# Changing a minibinder at the surface of an SGNH hydrolase-type esterase domain

The binder covers a broad surface of this SGNH hydrolase-type esterase domain-containing protein: an exposed strand edge, nonpolar patches on the neighboring helices, and several loops. It is a 71-residue minibinder that meets the target with two strands, a long loop and a helix. Nothing here comes from experiment: the structures and binding effects are all computational predictions.

Target sequence: MAADLIDVYDQIVVRAQAHGIRVHGATLTPFGGNTGYDAPAREATRQTVNTWIRTSGRFDAVLDFDRVARDPQVPSRLLPAYDVGDHLHLSPAGYRALADSVPASVFRR

Starting binder: MKLILLLFRLSDGAYILLIIPIPDDDDDDIIDDPNFQVFVKGLKKILDEYNKKDDDDDDKSIQAIPGLVQA

Backbone model:
Amino acid sequence: MAADLIDVYDQIVVRAQAHGIRVHGATLTPFGGNTGYDAPAREATRQTVNTWIRTSGRFDAVLDFDRVARDPQVPSRLLPAYDVGDHLHLSPAGYRALADSVPASVFRR
Amino acid sequence: MKLILLLFRLSDGAYILLIIPIPDDDDDDIIDDPNFQVFVKGLKKILDEYNKKDDDDDDKSIQAIPGLVQA
């Protein structure tokens, strides 16, 4: 699971960079508590992929949306204000917070 | 898990690709989600600030390409 996702990331990055495109990666926001999607294996995959996104050195910038959106008391869950109520989909305030977290320097280079 | 690819074209002709992972929780097309569009609009505002003036083609500066990735 995680290895297959990482392979897809690698292929996208390699191809984009071969065309001179700078590539930025965003971490995956939490979904803990969502009845239809939350599972230990999916949470483990999210943690593995996010760690790789943060540490791989493949991206010109890492947009750590997981950190922005997560509840620091329960990091596997969205902050309540950023949650539409199902623990998976972000509210308008959540998406605004993600956008606001993107430094303008991402677009300068 | 799905990957959303946002391709930004800068005023100097350079391109930036942002890769956003999202849960593949069913039938919803996140590109059409009004809440996700708040995010896209927020990014466009930052890009407009960077590009400054000649922003007549700003809506062509962002292209979203949904990708299918099975985890």

Each step makes two changes to the parent sequence, the best design so far, and is compared with it. Because the changes come in pairs, neither can be given sole credit or blame.

## The long loop and the helix

What do A14S and D24V do, when the binder's Ala14 has no steady contact and its Asp24 hydrogen-bonds to target Tyr37?

They are predicted to be helpful, and both enter the parent sequence. Ser14 still makes no steady contact, while Val24 gives up the hydrogen bond and rests against target Leu88. Binder Ile20 and Pro23 also reach target Ala26 and Phe31, respectively. Nonpolar contact may be worth more here than an exposed hydrogen bond.

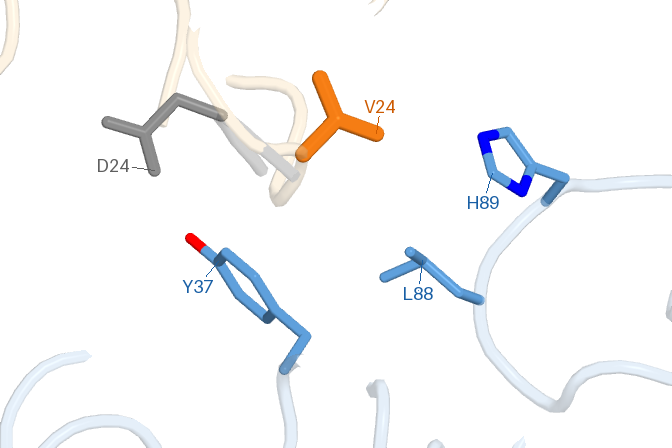
D24V beside target Tyr37, Leu88 and His89, with the old side chain gray, the new one orange and target residues blue. In every panel, a dashed line is a polar contact in that particular model; the text goes by what most predictions agree on, which may be fewer bonds.

How do D25P and Y50V fare, given that binder Asp25 only grazes target Tyr37 and Arg42, and binder Tyr50 lies against target Phe107 and Arg108?

The pair is predicted to be very helpful and is carried forward. Pro25 settles against Tyr37, and Val50 keeps both of the tyrosine's partners while adding target Ala104. Proline may stiffen the loop, and compact valine may let the helix sit more snugly.

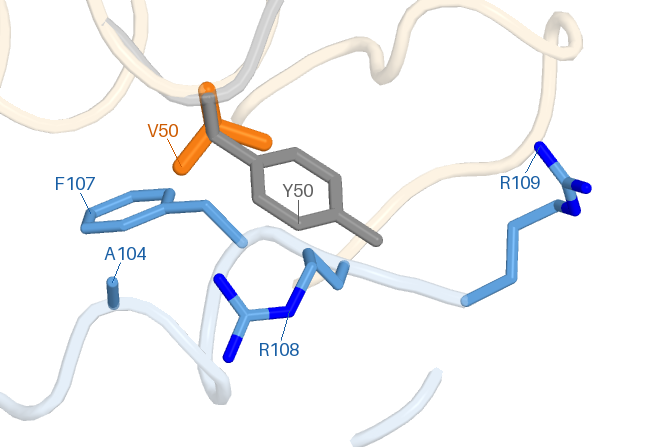
Y50V with target Ala104, Phe107, Arg108 and Arg109.

Binder Asn35 hydrogen-bonds to the backbone of target Leu90 and touches Ser91, Pro92 and Tyr95. What if N35T is combined with V50D, at the valine facing target Ala104, Phe107 and Arg108?

This step is predicted to be very harmful, so the parent sequence stands. Thr35 keeps the other contacts but loses the hydrogen bond. Asp50 forms a salt bridge with Arg108 but leaves Ala104 and Phe107, probably a poor trade beside a nonpolar patch.

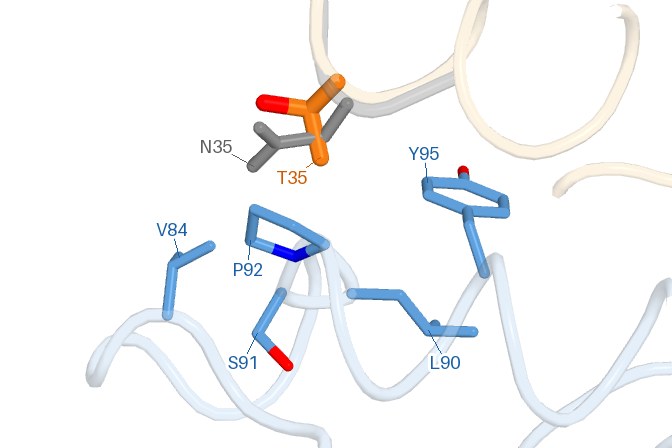
N35T near target Leu90, Ser91, Pro92 and Tyr95.

What follows from P25L and V38F, where binder Pro25 touches target Tyr37 and binder Val38 touches target Arg96?

Together they are predicted to be harmful, and neither is kept. The larger side chains meet the same partners, so the contacts do not explain the result. Losing proline's rigidity is one possibility.

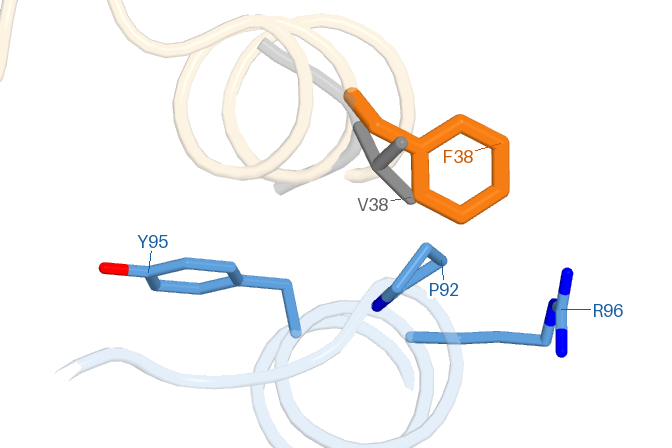
V38F near target Pro92, Tyr95 and Arg96.

## The strands and the face of the helix

Binder Pro21 sits on target Ala26 and Leu28, and binder Phe36 on target Tyr95. What is the effect of P21L with F36H?

The step is predicted to be harmful and is set aside. His36 stays on Tyr95, while Leu21 leaves Ala26 and reaches target Leu5 and Tyr9. The binder's Met1 and Leu3 lose those same two partners, suggesting that the leucine displaces its own neighbors.

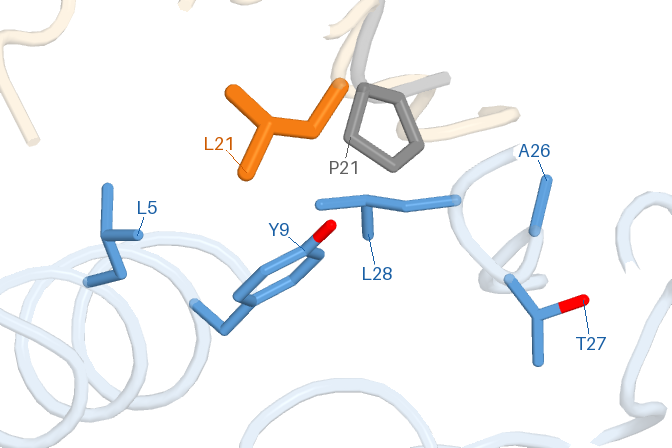
P21L among target Leu5, Tyr9, Ala26 and Leu28.

How does the first strand respond to L5Y and F8L, with binder Leu5 against target Ile12 and binder Phe8 against target Phe107?

These changes are predicted to be harmful and are dropped. Both positions keep their partners, but binder Tyr15 loses its backbone hydrogen bond to target Arg22. Altered bulk in one strand may shift the other.

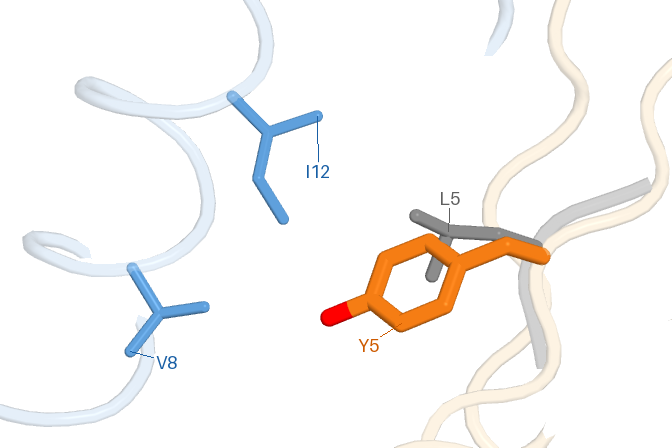
L5Y beside target Val8 and Ile12.

Binder Asp12 forms a salt bridge with target Arg109, and binder Leu17 touches target Val23 while pairing its backbone with Arg22 and His24. What do D12S and L17F bring?

The combination is predicted to be harmful, leaving the parent sequence in place. Phe17 preserves the leucine's contacts and adds target Ala16 and Ile21, but Ser12 has no steady partner. The lost salt bridge may outweigh that gain, or the ring may fit awkwardly.

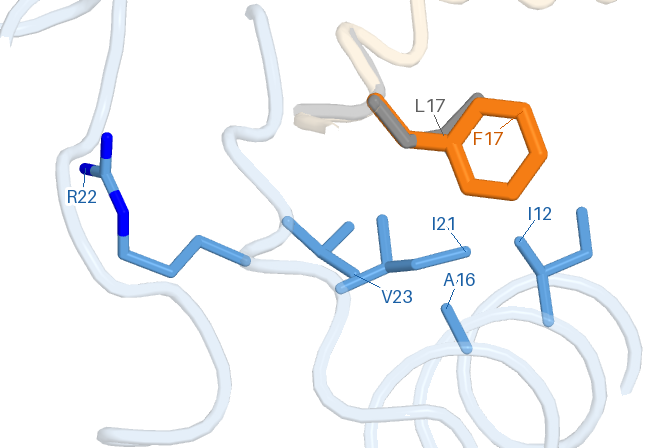
L17F with target Ala16, Ile21, Arg22 and Val23.

What about F39Y and A71L, when binder Phe39 nestles among target Phe65, Tyr95, Leu98 and Ala99, and binder Ala71 just brushes target Met1?

They are predicted to be very harmful and are discarded. Tyr39 has the same neighbors, while Leu71 moves to target Phe31, Tyr37, Arg42 and Thr45. Burying a hydroxyl in a nonpolar pocket is probably costly, though the relocated tail could also contribute.

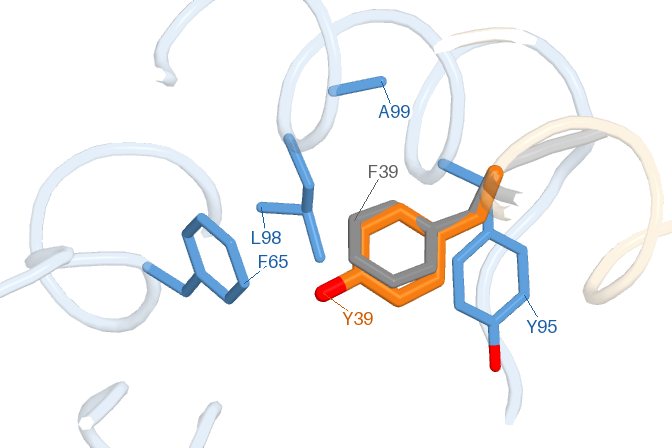
F39Y among target Phe65, Tyr95, Leu98 and Ala99.

## The strand edge and the target's C-terminus

Binder Leu10 touches target Phe107, and binder Tyr15 touches target Ile21 and bonds to the Arg22 backbone. How do L10K and Y15D turn out?

The pair is predicted to be harmful and goes no further. Asp15 retains the tyrosine's contacts. Lys10 stays on Phe107 and bonds to the backbone of target Arg108, but its positive charge comes close to Arg22, which probably repels it.

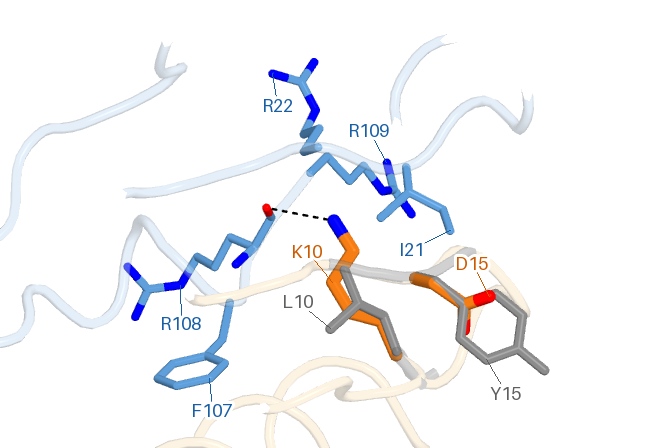
L10K and Y15D with target Ile21, Arg22, Phe107 and Arg108.

What happens with I16K and V50L, where binder Ile16 contacts target Arg22, His24, Val106 and Phe107, and binder Val50 contacts target Ala104, Phe107 and Arg108?

This step is predicted to be harmful, and the parent sequence stays. Lys16 bonds to the target backbone at Ser105, Val106 and Arg108, yet lies near the like charge of Arg22, and binder Tyr15 loses its backbone bond. Leu50 keeps only Phe107, suggesting that valine's shorter shape fits better.

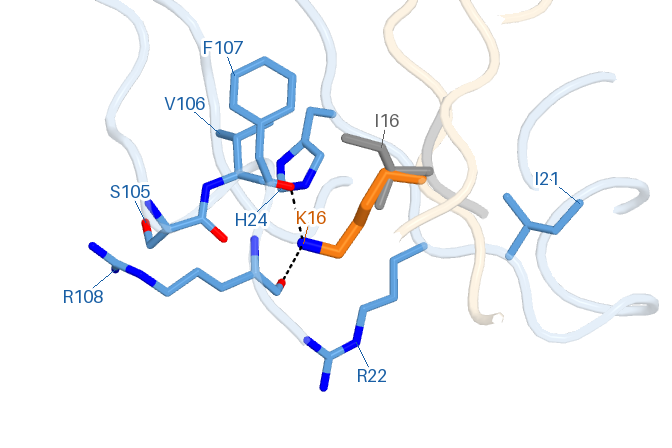
I16K near target Arg22, Ser105, Val106 and Arg108.

Binder Leu10 rests on target Phe107, and binder Phe36 on target Tyr95. What comes of L10F with F36M?

The changes are predicted to be harmful and are not adopted. Phe10 extends to target Arg108 and Arg109, and Met36 stays on Tyr95. The contacts show no clear cause, although methionine may cover Tyr95 less well than a phenyl ring.

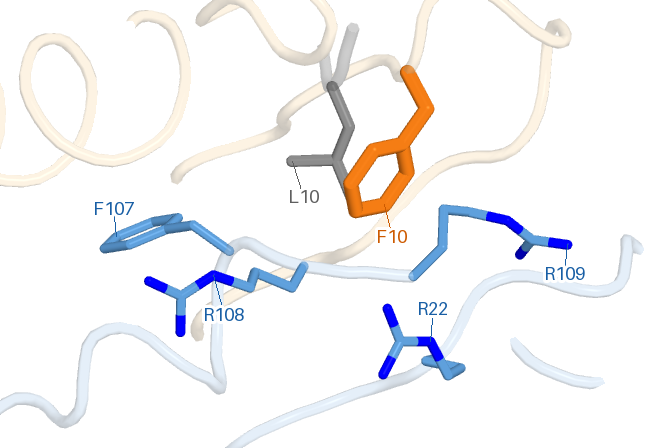
L10F with target Phe107, Arg108 and Arg109.

## The second strand and the loop leaving it

How do I20Y and P23H fare, given that binder Ile20 touches target Ala26 and binder Pro23 lies among target Leu28, Phe31 and Tyr37?

They are predicted to be very harmful and are rejected. Tyr20 trades Ala26 for target Phe65, and His23 adds a hydrogen bond to Tyr37. However, binder Val24 and Pro25 lose their holds on target Leu88 and Tyr37, so the loop may depend on proline's bend.

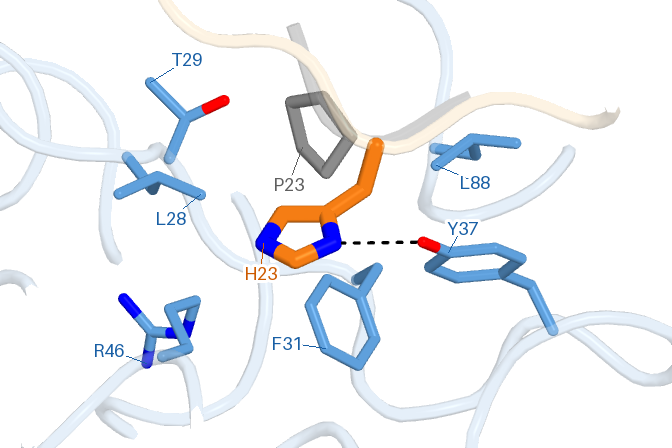
P23H near target Leu28, Phe31, Tyr37 and Leu88.

And what of I20N and P23Y, which replace the same isoleucine and proline?

This pair is also predicted to be very harmful and is left behind. Asn20 remains on Ala26 and Tyr23 additionally reaches target Arg46, but binder Leu5 and Leu10 lose contacts and Tyr15 loses its backbone bond. Isoleucine and proline may together keep the strands seated.

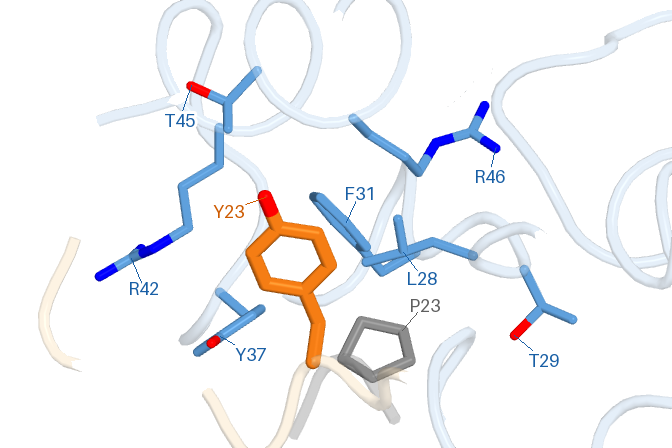
P23Y near target Leu28, Phe31, Tyr37 and Arg46.

With binder Ile16 against target Arg22, His24, Val106 and Phe107, and binder Val24 against target Leu88, what do I16Q and V24E do?

The step is predicted to be harmful and is not kept. Gln16 hydrogen-bonds to His24 and the Phe107 backbone, but binder Leu10, Asp12 and Tyr15 each lose an interaction, perhaps displaced by the longer side chain. Glu24 leaves Leu88 and only skims target Tyr37.

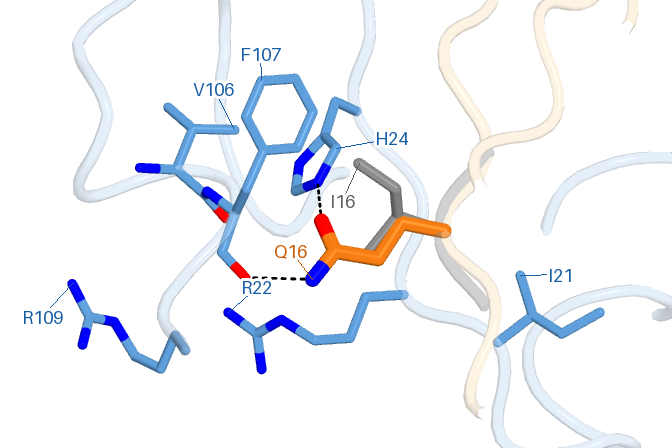
I16Q with target Arg22, His24, Val106 and Phe107.

Binder Pro21 touches target Ala26 and Leu28, and binder Leu43 touches target Ala99, Val102 and Phe107. What is the result of P21R and L43M?

The two are predicted to be harmful, so the parent sequence is unchanged. Met43 keeps the leucine's partners. Arg21 leaves Ala26 and lies on target Leu5 and Leu28, both of which binder Met1 loses. Like leucine at this position, arginine seems to crowd the binder's N-terminus.

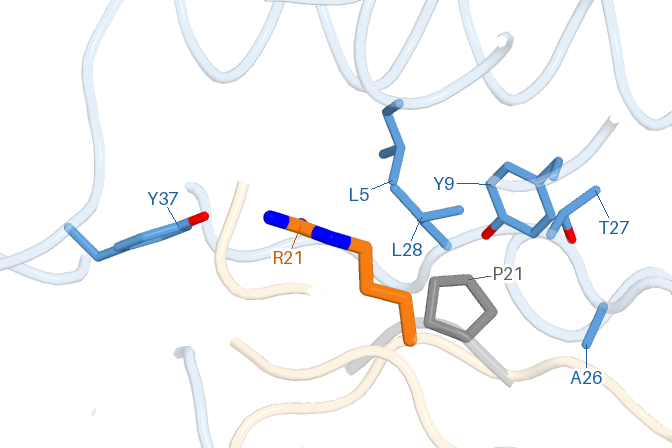
P21R among target Leu5, Tyr9, Ala26 and Leu28.

What about I16T, at the isoleucine facing target Arg22, His24, Val106 and Phe107, together with D28E, at the aspartate hydrogen-bonded to target His89?

These changes are predicted to be helpful, and both are kept. Thr16 exchanges nonpolar contacts for hydrogen bonds to His24 and the Arg22 backbone. Glu28 keeps the bond to His89 and also leans against it. Short, branched threonine may supply polar bonds without disturbing the strand pairing, as lysine and glutamine appear to do.

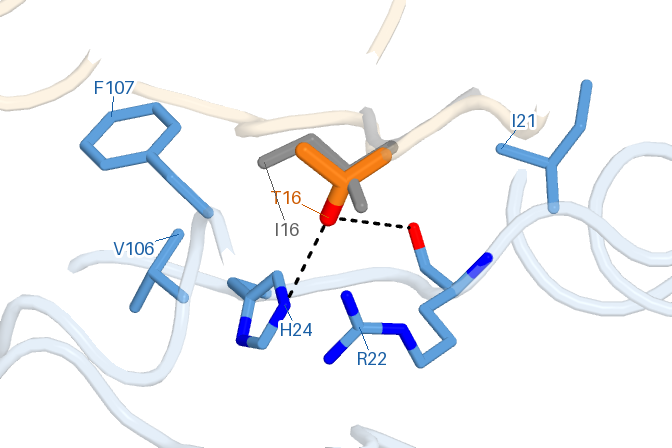
I16T with target Arg22, His24, Val106 and Phe107.

## The interface as a whole

The best design carries A14S, I16T, D24V, D25P, D28E and Y50V. It is predicted to be a large improvement on the start, and its interface is modelled with confidence.

Its sequence: MKLILLLFRLSDGSYTLLIIPIPVPDDEDIIDDPNFQVFVKGLKKILDEVNKKDDDDDDKSIQAIPGLVQA

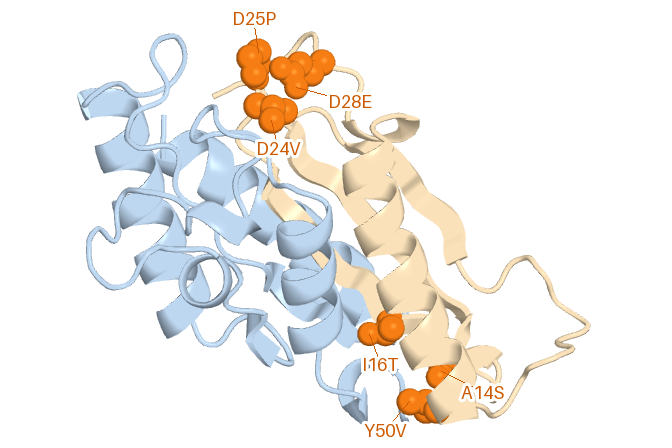
The whole final complex, with the target pale blue, the binder pale orange and side chains that differ from the start as orange spheres.

The predictions favor a binder strand whose positions 15, 17 and 19 pair with the target backbone at Arg22, His24 and Ala26. Threonine suits position 16 and isoleucine position 20, with prolines at 21, 23 and 25 and a glutamate at 28 reaching target His89. Valine is favored at 24, though its contact with target Leu88 does not persist in the best design.

On the binder's helix, they favor Asn35 bonded to the target's Leu90 backbone and Phe39 in the pocket by target Phe65 and Tyr95. Binder Phe8, Leu10, Leu43, Ile46, Leu47 and a compact Val50 form a nonpolar cover for target Phe107, while binder Asp12 pairs with target Arg109.

With the caution that every change was tested in a pair, the predictions argue against positive charge near target Arg22, a hydroxyl at binder position 39, an acid at 50, and large replacements for the prolines. Extra contacts seem to offer little when they unseat neighboring residues.